Mutating a minibinder against a DUF5648 domain-containing protein

The target is a DUF5648 domain-containing protein from Strophariaceae.

Target sequence: MYIIFTVFATLLTQAAFGQARALPQRRSAETCADPSLAVVWTEAYAPANTAHTVAPRWLLSADASTQFEGDMFLAWQTPQDFTIPFYRLFNPTTTDWILAISTDGTAPIVQGFRDATIVGYAYSTQVCGSVPLLGASLPSRDDHYYTTSANDHTSLLANGWVDAEIAVFVLPLPSGMYSLPLLEEPNDNQS

Starting binder sequence: MSNIKIKEVEINPFGSIHVYISADKYFVDVVKLDGEKEDSLVEVNVFDKSGTLLTSLEFTGSSEIDEVIEELKSFFTKEELDFIKFILKLLLQ

Predicted complex (target, then binder):
Amino acid sequence: MYIIFTVFATLLTQAAFGQARALPQRRSAETCADPSLAVVWTEAYAPANTAHTVAPRWLLSADASTQFEGDMFLAWQTPQDFTIPFYRLFNPTTTDWILAISTDGTAPIVQGFRDATIVGYAYSTQVCGSVPLLGASLPSRDDHYYTTSANDHTSLLANGWVDAEIAVFVLPLPSGMYSLPLLEEPNDNQS
Amino acid sequence: MSNIKIKEVEINPFGSIHVYISADKYFVDVVKLDGEKEDSLVEVNVFDKSGTLLTSLEFTGSSEIDEVIEELKSFFTKEELDFIKFILKLLLQ
């Protein structure tokens, strides 16, 4: 077999088997990652950096260097079908954190920011009941804030924050089921 | 020896349970999805202390626990592995 056929066979092997595995792709926009694998993410403030970030709640509860500001959304911490990784980057000059996505499988490059690290997985578009994770920046303090609350985002803009790009699309926190007593420690109502 | 402990237990609103374990070098997330005892899907996720995912293992049923522990030997001491194994056995009872 001649070189053109080898390249064609290689493309058929990768594309055809990938296409064959993905042949029912007509329903891909209606296919969702498993929400039972999503975890709670929270907003936190790091006084030493004068900066906000988001992270899984379990990760921050062990971190005395941050102040918990509230549970915000559900997202994944492991790779999931139909999701993309989102990265956190840090500017060591301004002590600012941002979220960014990769669209080409490589770490995003943002001027002044370094140490791009995958911190989670979420949707790139609004599918499966997801909502935008809205960003705002405050350049006078070199800070970014992320929220799923359109009202909170509007309030930030009214208070001098600048609208930033939508970071990703995440699952909203479910309402209504926090009456379970197992969330209370018997003698520790101050944590 | 190691100062391994349960850091947090989280019940996902959609029915999974996560047991987060703090070990010397790493964090471990043991997540059990809903299912029958023999068909329960379990994930074991290993993170560095900054929260970066290093590896993810999936298995079903308690019969695979020893194989999972063998896969984790490069990350943990024997004492840490014994603790993780104990947690896996409790979740899969």

All structures and binding outcomes here are computational predictions, and none has been measured.

1. E8V/F14I/Y20P greatly underperformed the starting binder in silico, so the start remained the working design. Binder strand residues Glu8 and Tyr20 had flanked target Trp58, and loop residue Phe14 had covered target Pro35, Ser36 and Leu74. The candidate could not be placed reliably. Two aromatic rings were gone, and proline, lacking a backbone NH, may have disrupted the second strand.

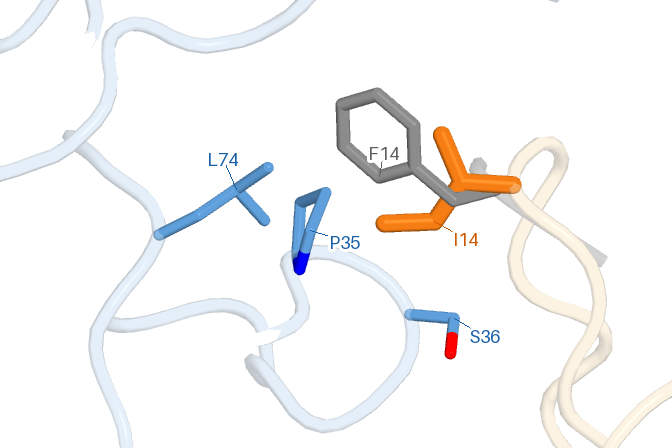
F14I beside target Pro35, Ser36 and Leu74, with the old side chain gray, the new one orange and target residues blue. Here and below, any dashes link polar atoms that lie close in one sampled model; the description keeps to bonds found in a majority of the models.

2. With K7D/F14K/L53K, predicted affinity decreased sharply, and the mutations were dropped. Binder Lys7, in the first strand, had lain against target Trp58 and Leu59, and loop residue Leu53 against target Thr78. No dependable binding position emerged. Aspartate lacks lysine's long hydrocarbon stem, and the new lysines put charges where hydrophobic side chains had made contact, so any of the three could have hurt.

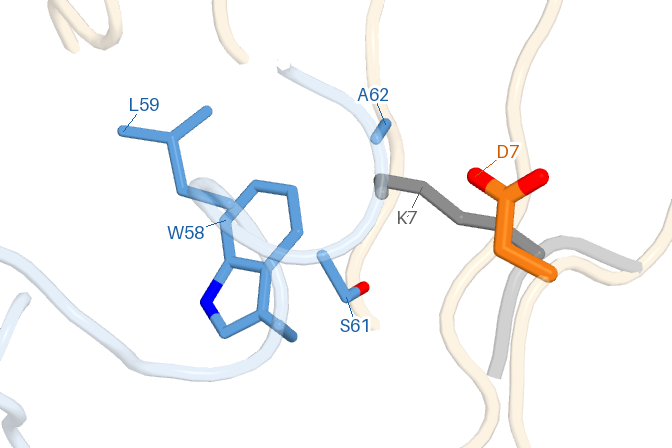
K7D near target Trp58, Leu59, Ser61 and Ala62.

3. K7L/P13A gave weaker predicted binding and was set aside. Binder Leu7 still touched target Trp58, but lost lysine's hydrogen bond to its backbone and traded target Leu59 for Ala62. In the binder's loop, Ala13 kept proline's contact with target Pro174 and added Met177. The binder shifted, perhaps through losing lysine's reach or proline's rigidity.

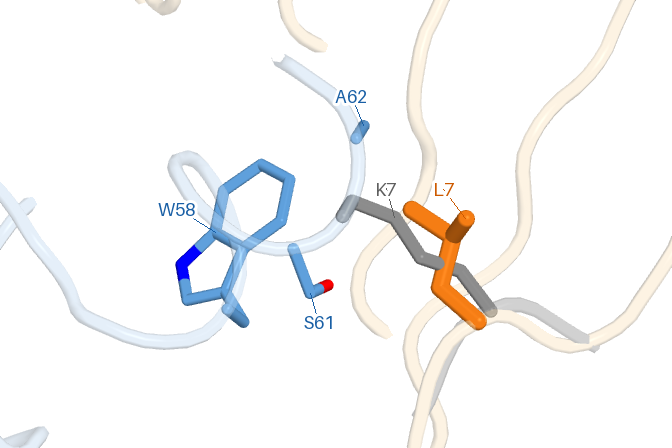
K7L with target Trp58, Ser61 and Ala62.

4. E43Q/T60Q outperformed the start in silico and became the working design. In the binder's fourth strand, Glu43 had only grazed target Leu37 and Thr78, whereas Gln43 settled against Leu37. A neutral amide probably suits that hydrophobic neighbor better than a charge, though the mutation was not tested alone. Fifth-strand position 60 had no lasting contact either way. As the binder moved, its His18 gained a hydrogen bond to the target's Ser36 backbone, and its Asn45 reached target Thr78.

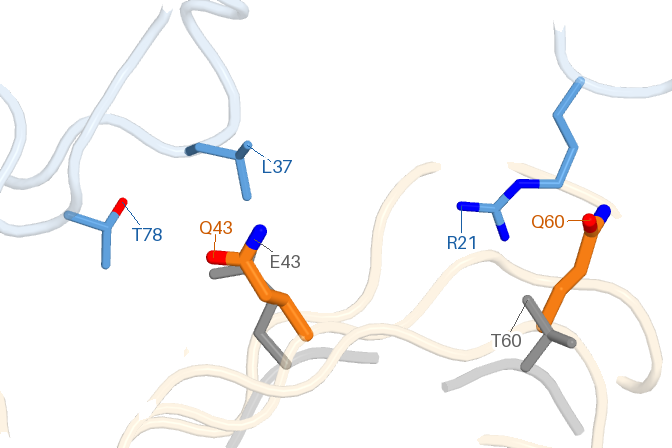
E43Q/T60Q, with target Arg21, Leu37 and Thr78 drawn.

5. Predicted binding was far weaker for E10K/F27Y/L33F, which was discarded. Binder Glu10, in the first strand, had formed a salt bridge with target Arg57 and a hydrogen bond to the Val40 backbone. Binder Phe27, in the third strand, had touched target Trp58 and Leu59, and loop residue Leu33 had touched target Leu37. The modelled complex was too uncertain to interpret, but repulsion between Lys10 and the arginine is a plausible cause.

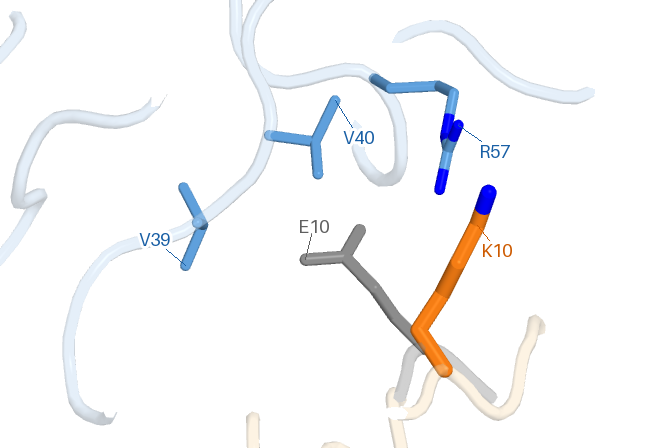
E10K near target Val39, Val40 and Arg57.

6. P13Y/V31K decreased predicted affinity and was not kept. Binder Pro13 now sat between target Leu74 and Pro174; tyrosine exchanged Leu74 for Met177. In the third strand, Lys31 replaced valine's hydrophobic contact with target Leu37 by a hydrogen bond to its backbone. In the shifted complex, binder Glu10 and Asn12 lost hydrogen bonds to the backbone of target Val40 and Pro35, respectively, which probably outweighed the new bond.

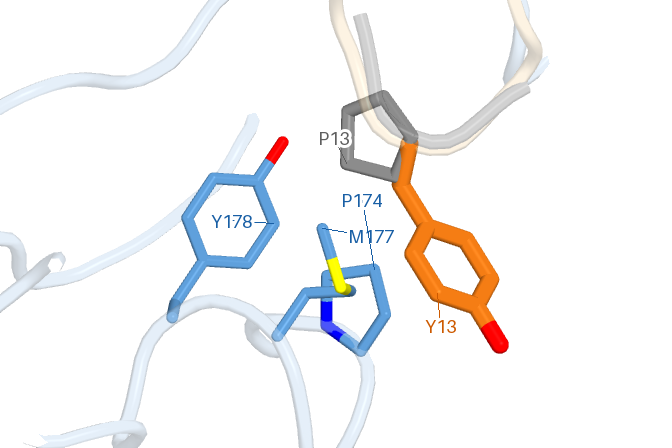
P13Y alongside target Pro174, Met177 and Tyr178.

7. F27Y/G51L left predicted affinity essentially unchanged, and the working design stayed. Binder Tyr27 preserved the contacts with target Trp58 and Leu59, and Leu51 reached both from a loop where glycine had made only fleeting contact. However, binder Phe47 lost Trp58, and binder Lys7 exchanged two hydrogen bonds for one, so gains and losses may have cancelled. This result also makes F27Y a less likely cause of candidate 5's decline.

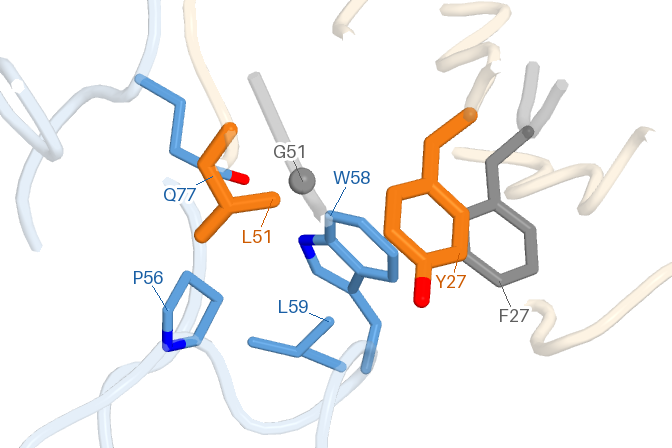
G51L and F27Y near target Pro56, Trp58, Leu59 and Gln77.

8. K7Y/P13L underperformed in silico and was dropped. Binder Tyr7 retained the hydrogen bond to the target's Trp58 backbone, but lost the one to Ser61 and traded Leu59 for Ala62. Binder Leu13 left target Leu74 and Pro174 for Met177. The drift resembled candidate 3, suggesting that Lys7, Pro13 or both help to seat the binder.

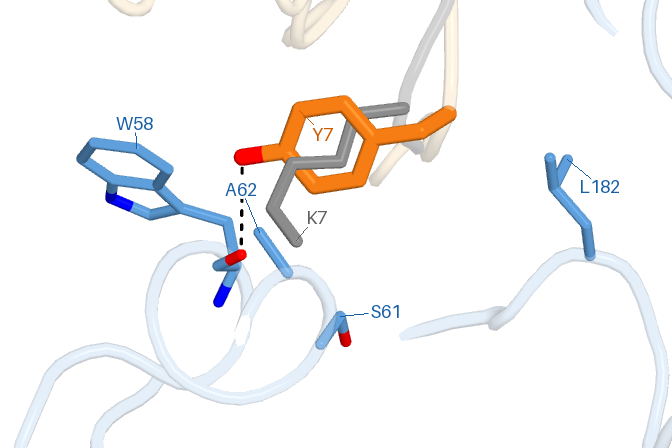
K7Y among target Trp58, Ser61, Ala62 and Leu182.

9. A large decrease in predicted affinity followed E8N/E10N/F14S, and none was retained. Both binder glutamates had formed salt bridges with target Arg57. The shorter, neutral Asn8 only brushed target Trp58, and Asn10 had no persistent partner. Binder Ser14 kept target Ser36 but lost Pro35 and Leu74. Removing charge pairing and hydrophobic cover together probably explains the size of the drop.

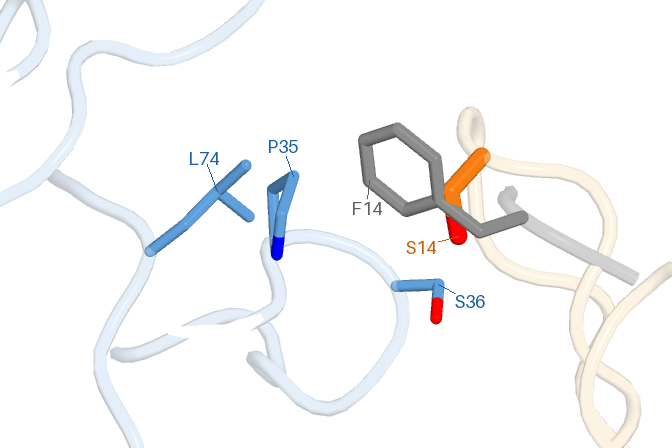
F14S facing target Pro35, Ser36 and Leu74.

10. F14Y/L41I/L53Y increased predicted affinity and was adopted as the working design. Binder Tyr14 kept all of phenylalanine's partners, while fourth-strand position 41 remained without steady contact. Binder Tyr53 extended from target Thr78 to Pro79. Aromatic rings pair well with proline, so that added surface may have helped, although no mutation was isolated. The gain came despite binder Glu8 losing its hydrogen bond to target Ser61.

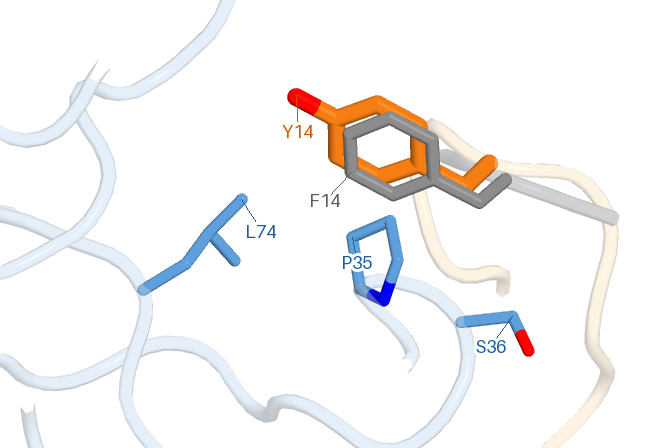
F14Y with target Pro35, Ser36 and Leu74.

11. Y20F/T55I gave stronger predicted binding and was carried forward. Binder Tyr20 had touched target Trp58, and its starting hydrogen bond to target Gln77 was already gone. Phe20 kept Trp58 and added target Val39, so shedding the hydroxyl may have allowed a closer hydrophobic fit. Fifth-strand Ile55, like threonine, had no regular target contact, but could have acted indirectly. Binder Glu10 also reached Val39, and binder His18 added a hydrogen bond to the target's Ala38 backbone.

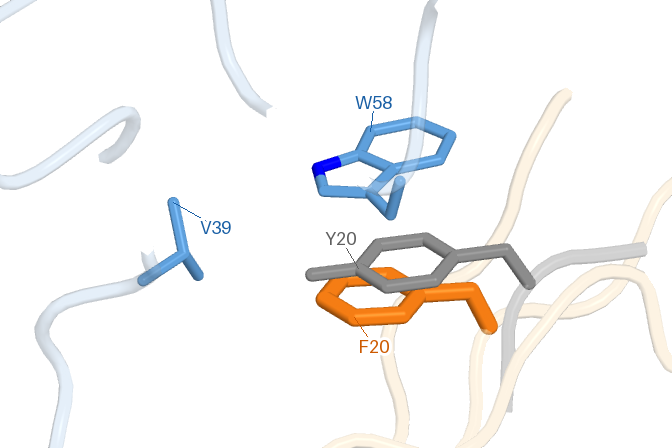
Y20F beside target Val39 and Trp58.

12. For H18Q/L54K, predicted binding was weaker, so both were left behind. In the binder's second strand, Gln18 reproduced histidine's hydrogen bonds to the backbone of target Ser36 and Ala38, but not its contact with Leu37. Binder Gln43 lost Leu37 too, and Glu10 lost target Val39. Fifth-strand Lys54 merely skimmed target Gly18, where leucine had no steady contact. The histidine ring may therefore supply useful surface as well as hydrogen bonds.

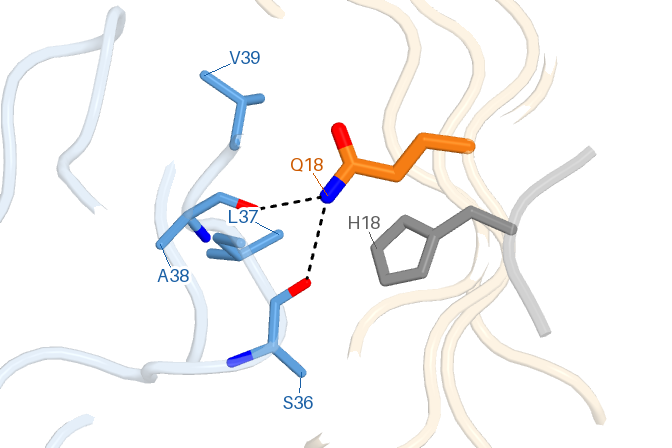
H18Q along target Ser36, Leu37, Ala38 and Val39.

13. N12Y/F59Y underperformed by a wide margin in silico and was discarded. First-strand binder Asn12 had hydrogen-bonded to the backbone of target Pro35 and Ala38. Tyrosine lost both bonds and lay against target Val39, Val40 and Met177, while binder Glu10 lost its bond to Val40. Fifth-strand position 59 had no steady contact with either ring. The likeliest explanation is that a bulky aromatic could not stand in for a compact amide bridging two backbone sites.

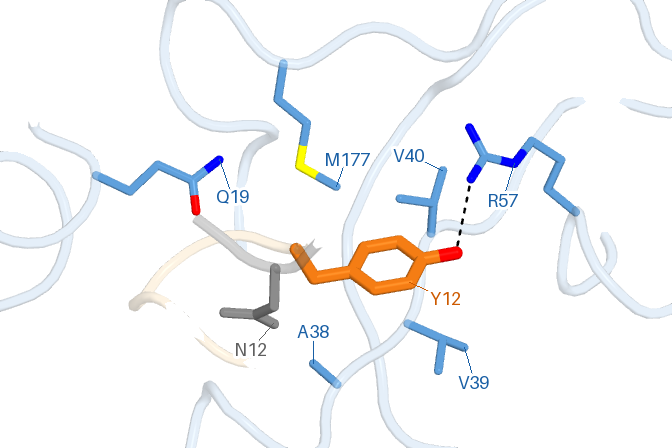
N12Y near target Ala38, Val39, Val40, Arg57 and Met177.

14. D29N/L57F performed on a par with the working design in silico and was not adopted. Third-strand binder Asp29 no longer made its starting hydrogen bond to target Gln77, and asparagine found no partner either. Fifth-strand Phe57 lost leucine's marginal contact with target Phe5. Both positions appeared peripheral, and binder Glu10 slipping off target Val39 had little predicted effect.

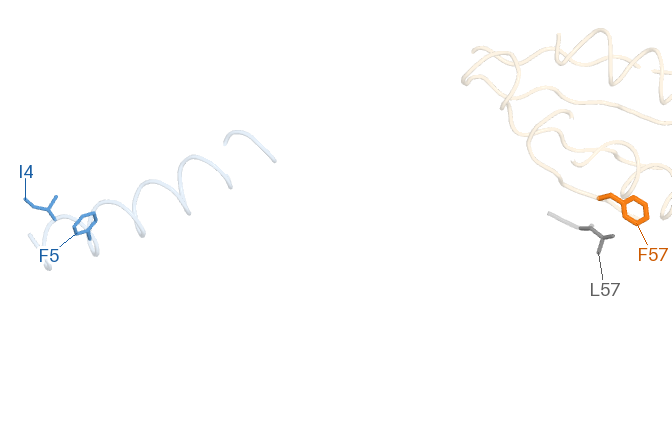
L57F near target Ile4 and Phe5.

15. Predicted affinity held steady with I55V/Q60S/E64Q, leaving the working design in place. Binder positions 55 and 60, in the fifth strand, and 64, in the first helix, had no sustained target contact before or after. That fits their tolerance of these modest changes.

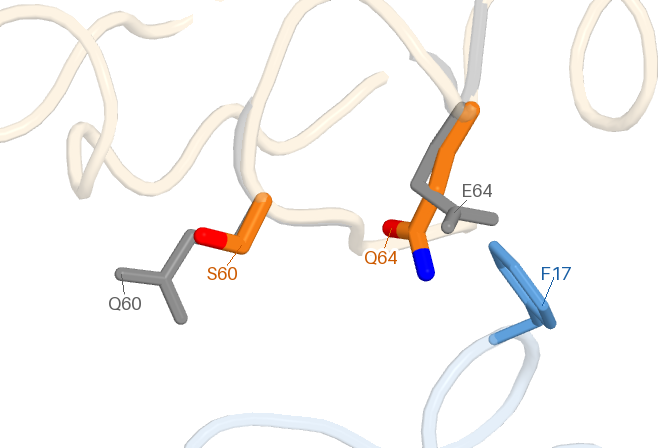
E64Q and Q60S, with target Phe17 drawn.

16. E8Y/L57M made no appreciable difference to predicted binding and was not retained. Binder Glu8 had touched target Trp58 and was again hydrogen-bonded to target Ser61. Tyrosine lay against both and against target Arg57, to which it hydrogen-bonded, apparently an even trade. Binder Met57 lost only the faint contact with target Phe5.

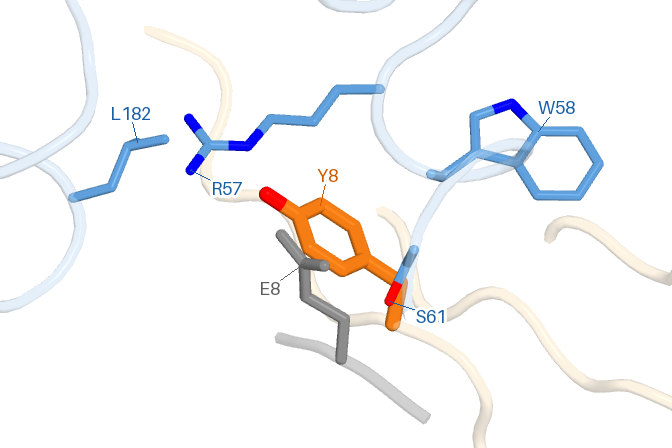
E8Y among target Arg57, Trp58, Ser61 and Leu182.

17. With S16P/E64A, predicted affinity decreased steeply, and the pair was dropped. Second-strand binder Ser16 had hydrogen-bonded to the target's Ser36 backbone. Proline still touched Ser36 but lost the bond, though binder Asn12 gained one there. Helix position 64 still had no steady contact. This small exchange hardly explains so large a decline, but proline may also have strained the strand.

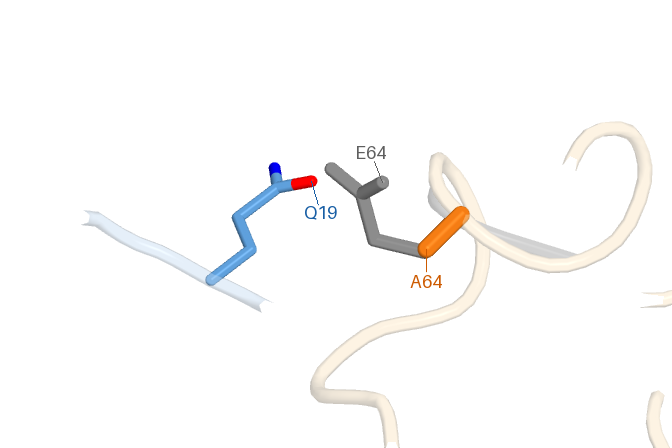
E64A, with target Gln19 drawn.

18. E10L/F47M weakened predicted binding and was set aside. Binder Leu10 touched target Val40 and Met177, but gave up Val39, the hydrogen bond to the Val40 backbone and the salt bridge with Arg57. Fourth-strand Met47 kept phenylalanine's contacts with target Trp58 and Gln77. Binder Gly51 gained a backbone hydrogen bond to Gln77, while binder Lys7 lost target Leu59. Losing glutamate's polar interactions was probably the main cost, consistent with candidates 5 and 9.

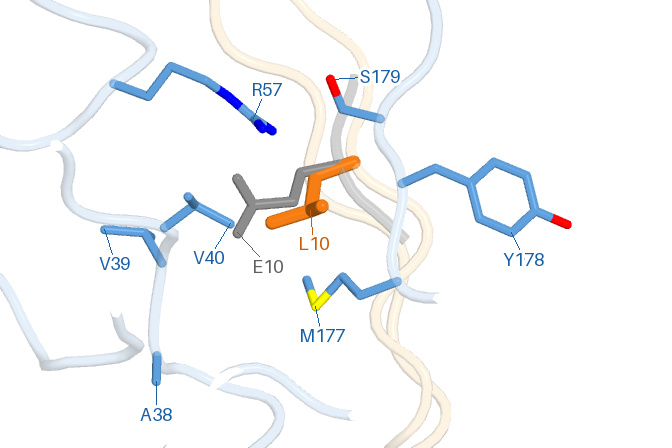
E10L near target Val39, Val40, Arg57 and Met177.

The best design was candidate 11, carrying F14Y/Y20F/L41I/E43Q/L53Y/T55I/T60Q. It far outperformed the start in silico, and its interface was modelled with confidence.

Final binder sequence: MSNIKIKEVEINPYGSIHVFISADKYFVDVVKLDGEKEDSIVQVNVFDKSGTYLISLEFQGSSEIDEVIEELKSFFTKEELDFIKFILKLLLQ

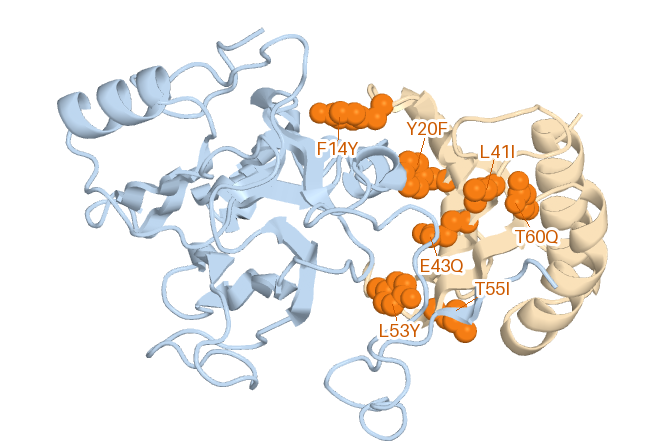
The final complex, with the target pale blue, the binder pale orange and side chains that differ from the start as orange spheres.

The predictions favor a binder that hydrogen-bonds to the target's backbone between Pro35 and Val40 and covers the hydrophobic surfaces nearby. Binder Asn12, Ser16 and His18 supply compact polar groups, and Glu10 adds an acid that also pairs with target Arg57. Around target Trp58, the favored binder side chains are a long lysine at 7, glutamate or tyrosine at 8, and aromatics at 20, 27 and 47. Target Leu37 suits uncharged neighbors such as binder Val31, Leu33 and Gln43, along with the His18 ring. In the binder's loops, the models favor proline at 13 against target Leu74 and Pro174, phenylalanine or tyrosine at 14 over target Pro35, and tyrosine at 53 against target Thr78 and Pro79.

Because mutations always came in groups, these preferences are inferences. The predictions argue against proline in the binder's second strand, replacing Glu10 or Pro13, bulk at 12, a nonaromatic residue at 14, and new charges at hydrophobic contacts. Extra contacts did not improve predicted binding when they came at the cost of these central interactions.